A serine at the start of a helix, flanked by an aspartate and a second serine, marked the binding site on the target, an anti-sigma factor antagonist from Clostridia. Around it lay a pair of histidines, several arginines and a hydrophobic patch. The binder was a helical miniprotein of 90 residues. All structures and outcomes described here were computed, and none was measured.

Target sequence: MPVTIETNGSTMTARLSGELDHHHTQKLREEIDRSVQKERPARLALDFSGVEFMDSSGIGLVLGRYRMMQELNGKLVLRAMPPHIRRVMRVAGIGSLEIEEESCV

Starting binder: HSESEEEEEARLVLEFLLQLVEMIMEEGYDELGVDEHIDVIDFFFKERPGKFEHKREAFEKIVSYYRKLKNGEMSPKEAKKEIMKVLESL

Predicted starting complex, target first:
């Protein structure tokens, strides 16, 4: 599963693409976590602009990265979420967490 | 609203449970992925104390069987059988 990870200052951005299901998220998770542990950014941004489909594995990716950033005293940012994905996350309870959201460009 | 939000939540958590079972029953399942999926469902219930008790009980049983499967205390065939019984009660 393709992911592009870029660091600009204290912000690391992981651009997600394609399908976020349990078959595709395992290696994505490993790559993001490795980069975060190495770089220890103040902010991790997950960019959804290239995401075509997401199931509950994608929600697990978000929750797991939120908890990881809390342990590092950093912040998680969700960027460019389509409206239907944002709704599913809110219904799942993600909206109650202190996570910054940014609109599509 | 009479139907909208609680009915949507009930359908969503059922979908989460079905996906959890699908992940657990795959040969060579991804344990980290399963654990994170369990976290999502656990978080859903923690945000809604006292709601969806029947589904919460089903979730707890499924997790219990998964742990037995993972620890070798239950065969894949046995675990599948018991987990499917739990789903049928929903």
């Amino acid at each position: 599963m393709p992911v592009t990870i870029e660091t600009n200052g204290s912000t690391m951005t992981a651009r997600l693409s394609g399908e976020l299901d349990h078959h595709h998220t395992q290696k994505l998770r490993e790559e993001i976590d490795r980069s975060v542990q190495k770089e220890r950014p103040a902010r991790l941004a997950l960019d959804f602009s290239g995401v075509e489909f997401m199931d509950s594995s994608g929600i697990g990716l978000v929750l797991g990265r939120y908890r990881m950033m809390q342990e590092l005293n950093g912040k998680l940012v969700l960027r460019a979420m389509p409206p239907h994905i944002r709704r599913v996350m809110r219904v799942a309870g993600i909206g109650s967490l202190e996570i910054e959201e940014e609109s599509c460009v | 609203h009479s139907e909208s939000e609680e009915e949507e939540e009930a359908r969503l958590v059922l979908e989460f449970l079905l996906q959890l079972v699908e992940m657990i029953m795959e040969e060579g399942y991804d344990e980290l992925g399963v654990d994170e999926h369990i976290d999502v469902i656990d978080f859903f219930f923690k945000e809604r104390p006292g709601k969806f008790e029947h589904k919460r009980e089903a979730f707890e049983k499924i997790v219990s069987y998964y742990r037995k499967l993972k620890n070798g205390e239950m065969s894949p065939k046995e675990a599948k059988k018991e987990i499917m019984k739990v789903l049928e009660s929903l």

All changes were made in the binder, and their contact partners belong to the target. Each mutant was built on and compared with the best design so far, called the parent.

The first mutant combined phenylalanine 16 to alanine, methionine 23 to glutamine and arginine 48 to tyrosine. On helix 1, Phe16 had packed against the target's Ser56, Ile59 and Ala92, and Met23 against His22. Arg48, in a loop, had hydrogen-bonded to the Val91 backbone. According to the prediction, the mutant bound far worse than the parent. No reliable pose emerged, perhaps because three anchors were altered at once.

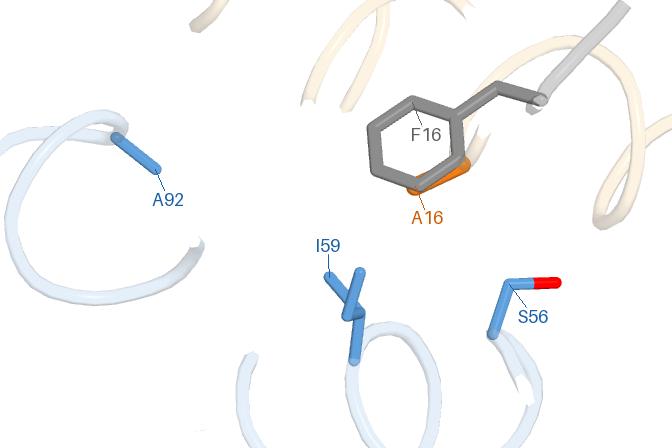
Phenylalanine 16 to alanine near Ser56, Ile59 and Ala92, with the old side chain gray, the new one orange and target residues blue. These views use one predicted model apiece and draw its polar contacts as dashes; the discussion ignores those that don't recur across predictions.

Valine 40 to isoleucine altered a helix 2 residue that rested on the target's Ile59. Carrying this change, the binder was impaired in predicted binding and could not be placed with confidence. The space beside Ile59 may have been too tight for another carbon.

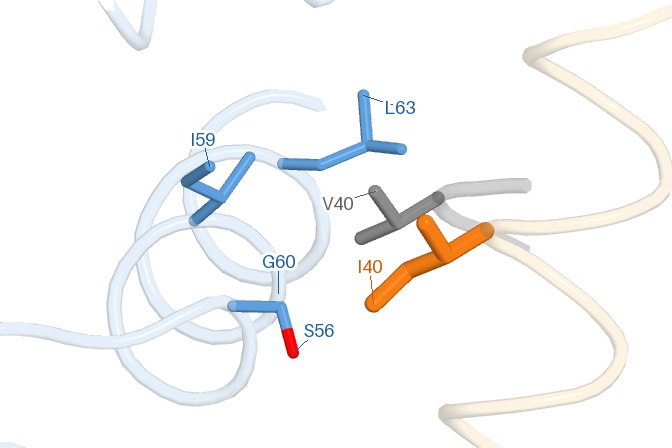
Valine 40 to isoleucine, laid onto the parent's pose, with Ser56, Ile59, Gly60 and Leu63.

Glutamate 9 to glutamine, on helix 1, was paired with arginine 48 to tyrosine. Glu9 had only grazed the target's Val91, whose backbone accepted the Arg48 hydrogen bond. The pair likely disfavored complex formation, and strongly. The pose was unresolved. Suspicion fell on Tyr48, shared with the first mutant, although it was never tested alone.

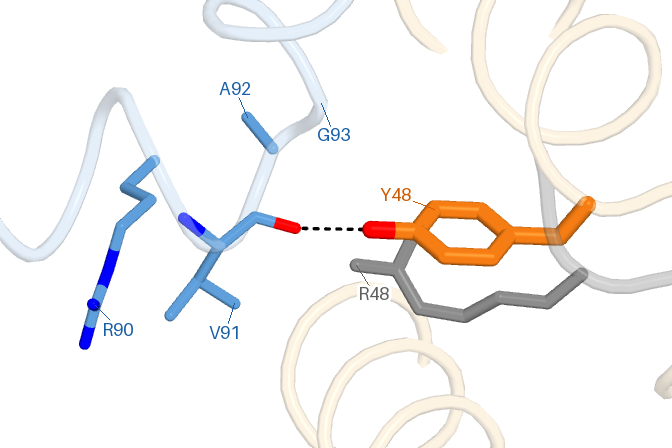
Arginine 48 to tyrosine near Arg90, Val91, Ala92 and Gly93.

Next came leucine 12 to phenylalanine, histidine 37 to aspartate and arginine 67 to phenylalanine. Leu12 had lain against the target's Val91 and Ala92, His37 on helix 2 had hydrogen-bonded to Ser56, and the binder's Arg67 on helix 3 had no steady partner. The parent was predicted to remain much the better binder. With no dependable pose, crowding at position 12 and a poorly placed charge at 37 were only possibilities.

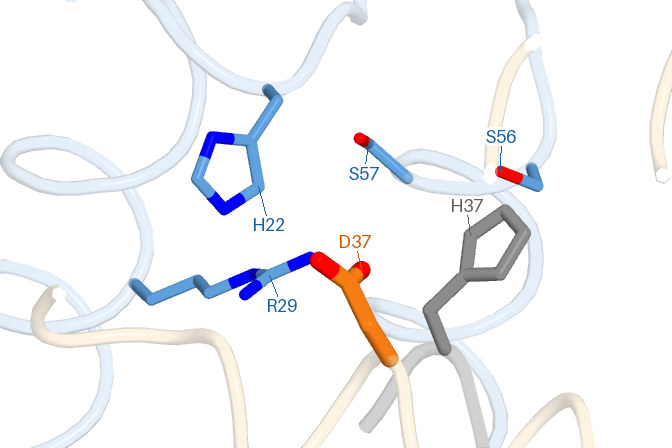
Histidine 37 to aspartate near His22, Arg29, Ser56 and Ser57.

Aspartate 30 to arginine changed a loop residue that touched the target's Gln26 and formed a salt bridge with Arg29. This mutant was a far weaker binder than the parent in the model. It had no confident placement, probably because attraction to Arg29 had become repulsion.

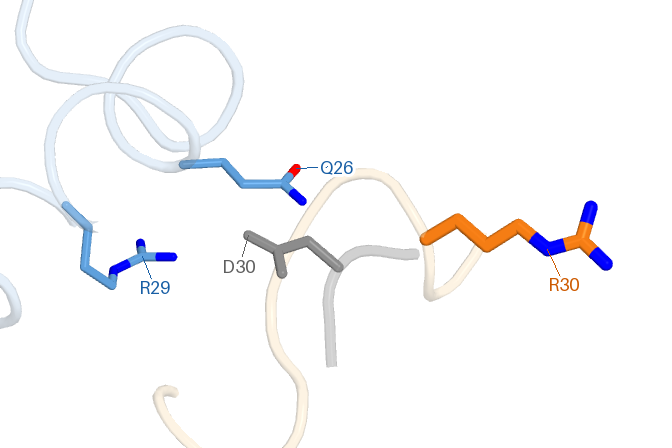
Aspartate 30 to arginine, laid onto the parent's pose, with Gln26 and Arg29.

Phenylalanine 43 to leucine replaced a helix 2 ring that lay on the target's Gly93, Ile94 and Leu97. The prediction had the mutant binding far better, and it became the parent. Leu43 kept Gly93 and Ile94 but no longer reached Leu97. Lost contact alone did not explain the gain, though a smaller, still hydrophobic side chain may have let the helix seat more comfortably.

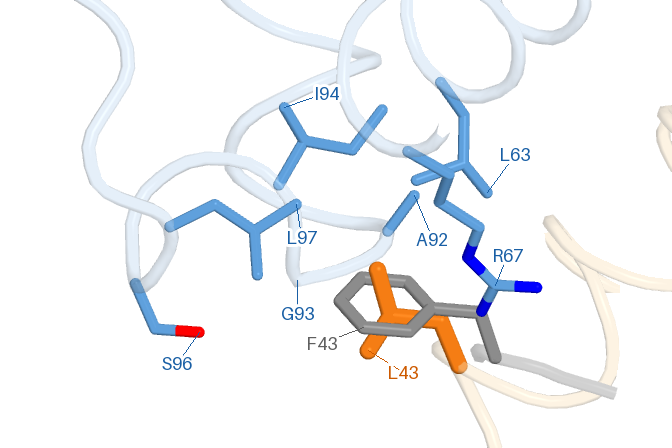
Phenylalanine 43 to leucine with Leu63, Arg67, Ala92, Gly93, Ile94, Ser96 and Leu97.

Leucine 32 to tyrosine and leucine 43 to alanine, both on helix 2, replaced residues that packed against the target's Arg29 and against Gly93 and Ile94, respectively. With these changes, modelled binding was severely impaired and no trustworthy pose remained. Alanine may have been too small to cover the patch, or tyrosine too bulky beside Arg29.

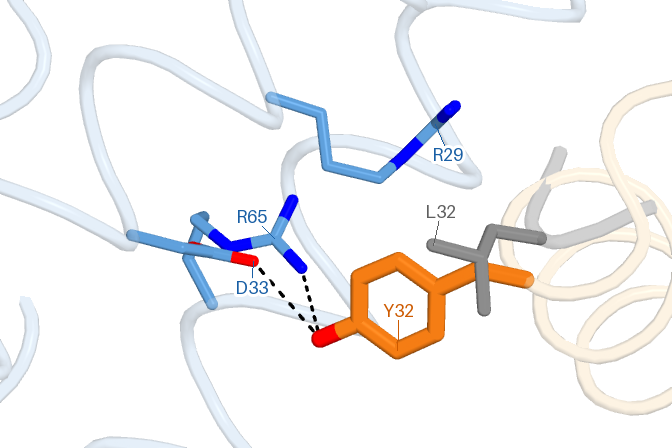
Leucine 32 to tyrosine near Arg29, Asp33 and Arg65.

Glutamate 8 to glutamine accompanied glutamate 9 to arginine on helix 1. Glu8 had formed a salt bridge with the target's Arg87, while Glu9 brushed Val91. Together the changes likely disfavored complex formation, and the parent was kept. Gln8 had no steady contact, and Arg9 packed on Val91. That packing apparently did not offset losing the salt bridge and adding positive charge near Arg87.

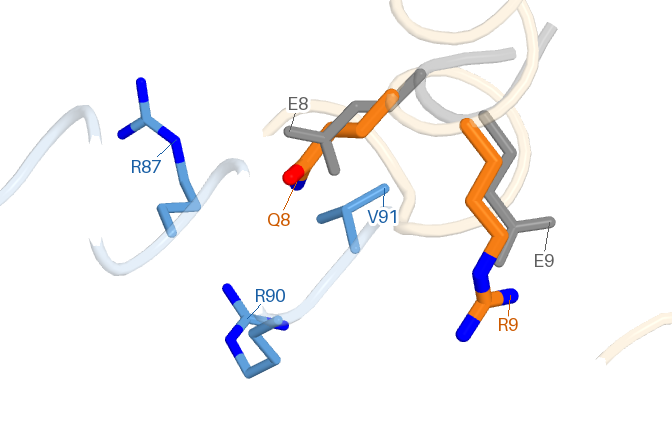
Glutamate 8 to glutamine and glutamate 9 to arginine with Arg87, Arg90 and Val91.

Phenylalanine 16 to alanine was then combined with glutamate 26 to aspartate and glutamate 47 to isoleucine. In this parent, Phe16 contacted the target's Val88 and Ala92, the loop residue Glu26 hydrogen-bonded to His22 and His23, and Glu47 on helix 2 skimmed Ala92, Gly93 and Ser96. The parent was expected to stay the better binder. Ala16 and Asp26, presumably too short, lost their contacts, and Ile47 remained peripheral. The pose shifted, with the binder's Glu9 taking over the Arg87 salt bridge from Glu8, and Leu17 meeting Ser56.

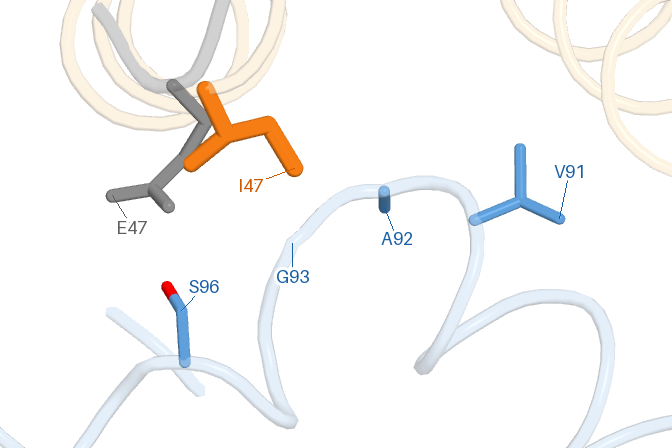
Glutamate 47 to isoleucine with Val91, Ala92, Gly93 and Ser96.

Glutamate 36 to tryptophan was joined by arginine 48 to serine. Glu36, on helix 2, had packed on the target's Gly60 and paired with Arg29 and Arg65, while Arg48 held the Val91 backbone. The mutant was computed to be a much weaker binder, without a credible pose. Tryptophan could not form salt bridges, and serine was probably too short to replace arginine.

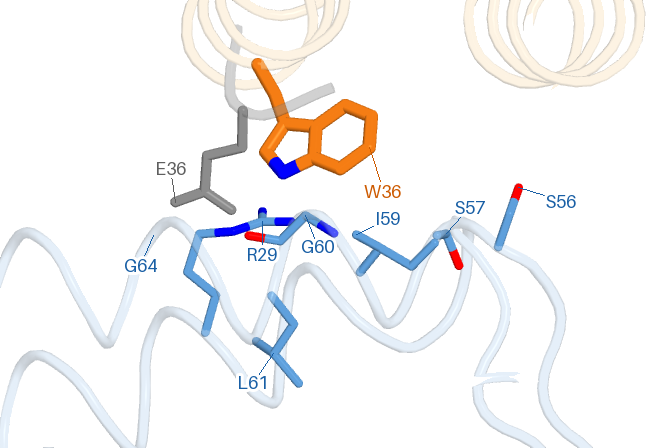
Glutamate 36 to tryptophan, laid onto the parent's pose, with Arg29, Ser56, Ser57, Ile59, Gly60, Leu61 and Gly64.

Glutamate 26 to glutamine, leucine 32 to glutamine and glutamate 36 to arginine were made together. The old residues had engaged the target's two histidines, Arg29, and both Arg29 and Arg65, respectively. By prediction, the mutant bound far worse than the parent. Its placement was uncertain. Arg36 facing two target arginines was a plausible cause, but was not isolated.

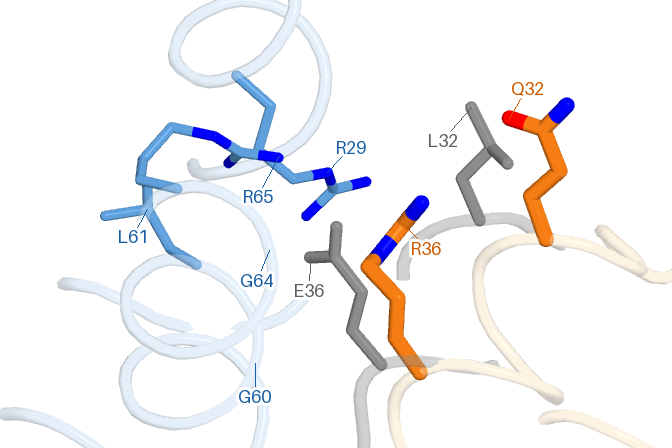
Glutamate 36 to arginine and leucine 32 to glutamine near Arg29, Gly60, Leu61, Gly64 and Arg65.

Phenylalanine 44 to valine came with arginine 48 to glutamine. Phe44, on helix 2, had packed on the target's Val91 and made a backbone hydrogen bond with Ala92, beside the bond from Arg48. Carrying both changes, the binder was greatly impaired in predicted binding and lacked a reliable pose. The shorter side chains may have loosened the hold around Val91.

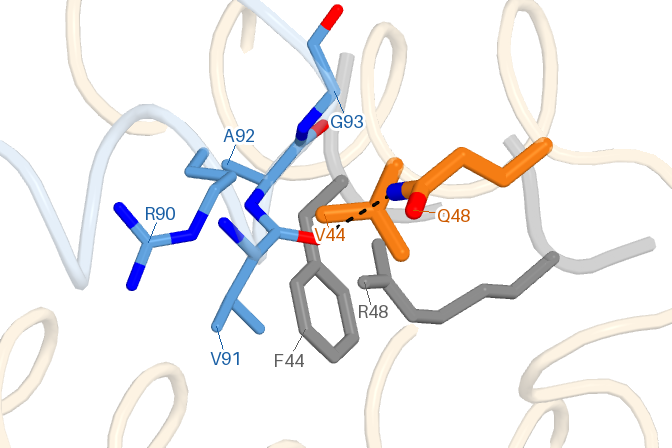
Phenylalanine 44 to valine and arginine 48 to glutamine near Arg90, Val91, Ala92 and Gly93.

Leucine 12 to isoleucine and glutamate 47 to asparagine affected a residue resting on the target's Val91 and one that lightly met Ala92, Gly93 and Ser96. The pair likely favored complex formation, and both were carried forward. Ile12 and Asn47 kept the same partners, so the contacts did not explain the improvement.

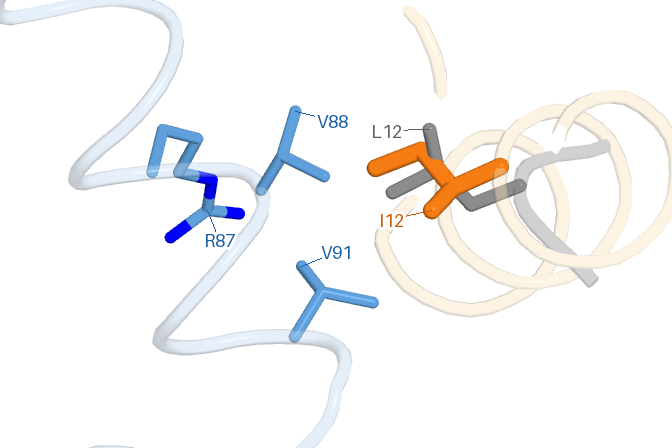
Leucine 12 to isoleucine with Arg87, Val88 and Val91.

Leucine 32 to glutamate placed an acid where the binder had packed against the target's Arg29. The mutant was expected to roughly match the parent, and was not retained. Glu32 kept the packing and added a salt bridge to Arg29, but lay close to the target's Asp33. Attraction and repulsion may have cancelled.

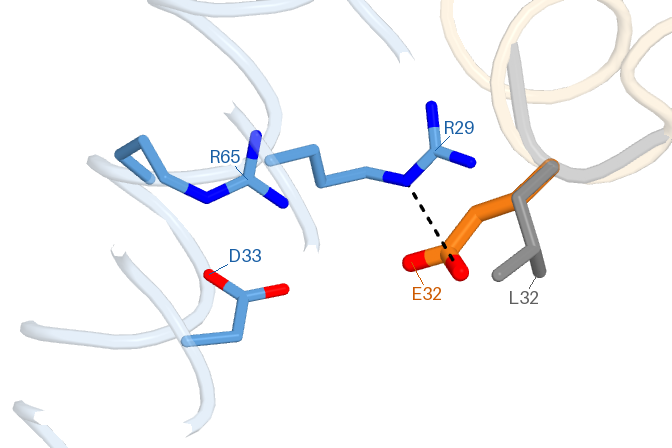
Leucine 32 to glutamate with Arg29, Asp33 and Arg65.

Glutamine 19 to aspartate, methionine 23 to alanine and histidine 37 to asparagine were introduced together. On helix 1, Gln19 had hydrogen-bonded to the target's His22 and Met23 had packed on it, while His37 leaned on Ser56. The mutant was a stronger binder in the model and became the parent. Asp19 hydrogen-bonded to the Ser56 side chain and backbone, Asn37 bonded to Ser56 and Ser57, and Ala23 still touched His22. Aspartate suits the exposed backbone amides at the start of a helix, and this network may have outweighed the like charge of the nearby Asp55.

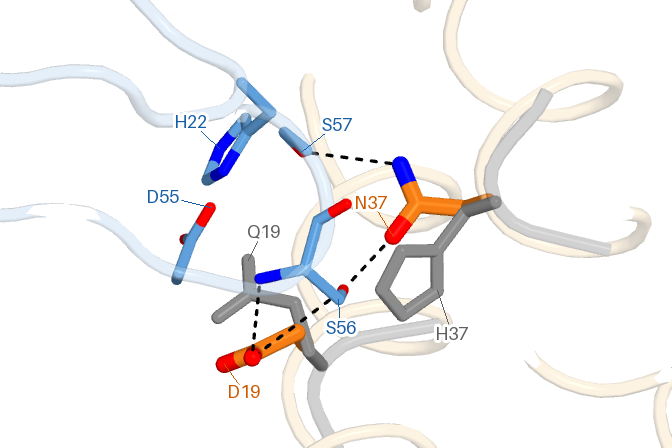
Glutamine 19 to aspartate and histidine 37 to asparagine with His22, Asp55, Ser56 and Ser57.

Phenylalanine 16 to leucine replaced a ring that now spanned the target's Ser56, Ile59, Val88 and Ala92. The mutant was predicted to bind far worse. Leu16 touched only Ser56, and the binder's Leu43 lost Ala92, although Glu36 gained a salt bridge to Arg29. Like alanine earlier, leucine seemed too small to reach the hydrophobic residues.

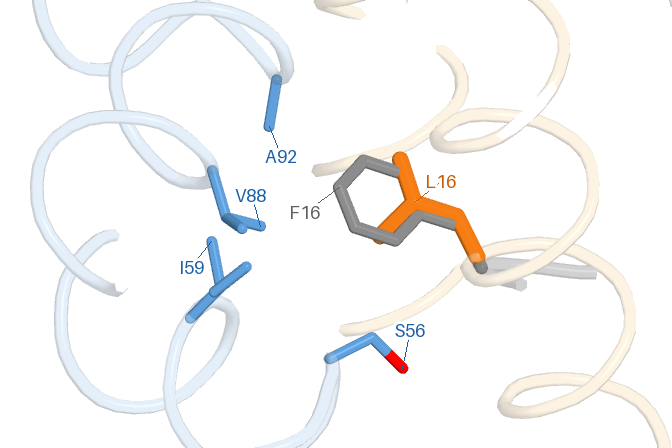
Phenylalanine 16 to leucine with Ser56, Ile59, Val88 and Ala92.

The best design therefore carried Ile12, Asp19, Ala23, Asn37, Leu43 and Asn47. Its interface was modelled with confidence, and its predicted binding was far better than that of the starting binder.

Final binder: HSESEEEEEARIVLEFLLDLVEAIMEEGYDELGVDENIDVIDLFFKNRPGKFEHKREAFEKIVSYYRKLKNGEMSPKEAKKEIMKVLESL

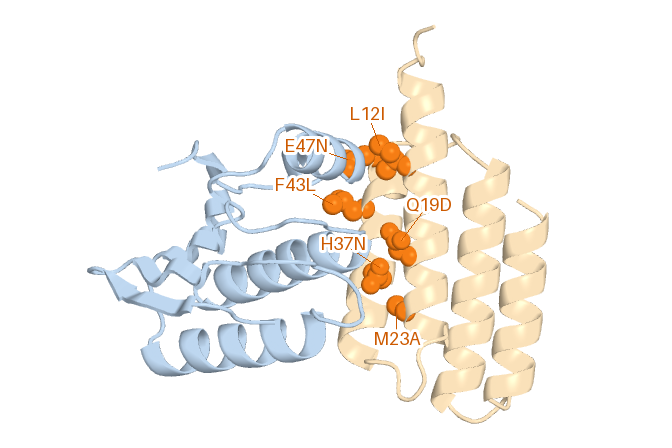
The final complex, with the target pale blue, the binder pale orange and side chains that differ from the start as orange spheres.

Overall, the predictions favored closely fitted hydrophobic side chains over the target's Ile59 and Val88 to Ile94: phenylalanine at binder position 16, valine at 40 and leucine at 43. With less certainty, since they were changed only in combination, they favored isoleucine at 12, phenylalanine at 44 and arginine at 48 around Val91, and short polar residues at 19 and 37 to bond with Ser56 and Ser57. The target's Arg87, Arg29, Arg65 and Arg67 were met by acids at binder positions 8, 30, 36 and the untested 39, while Glu26 bonded to His22. The predictions weighed against positive charge facing those arginines, a smaller residue at 16 and extra bulk at 40 or 43, and showed no gain from an acid beside the target's Asp33.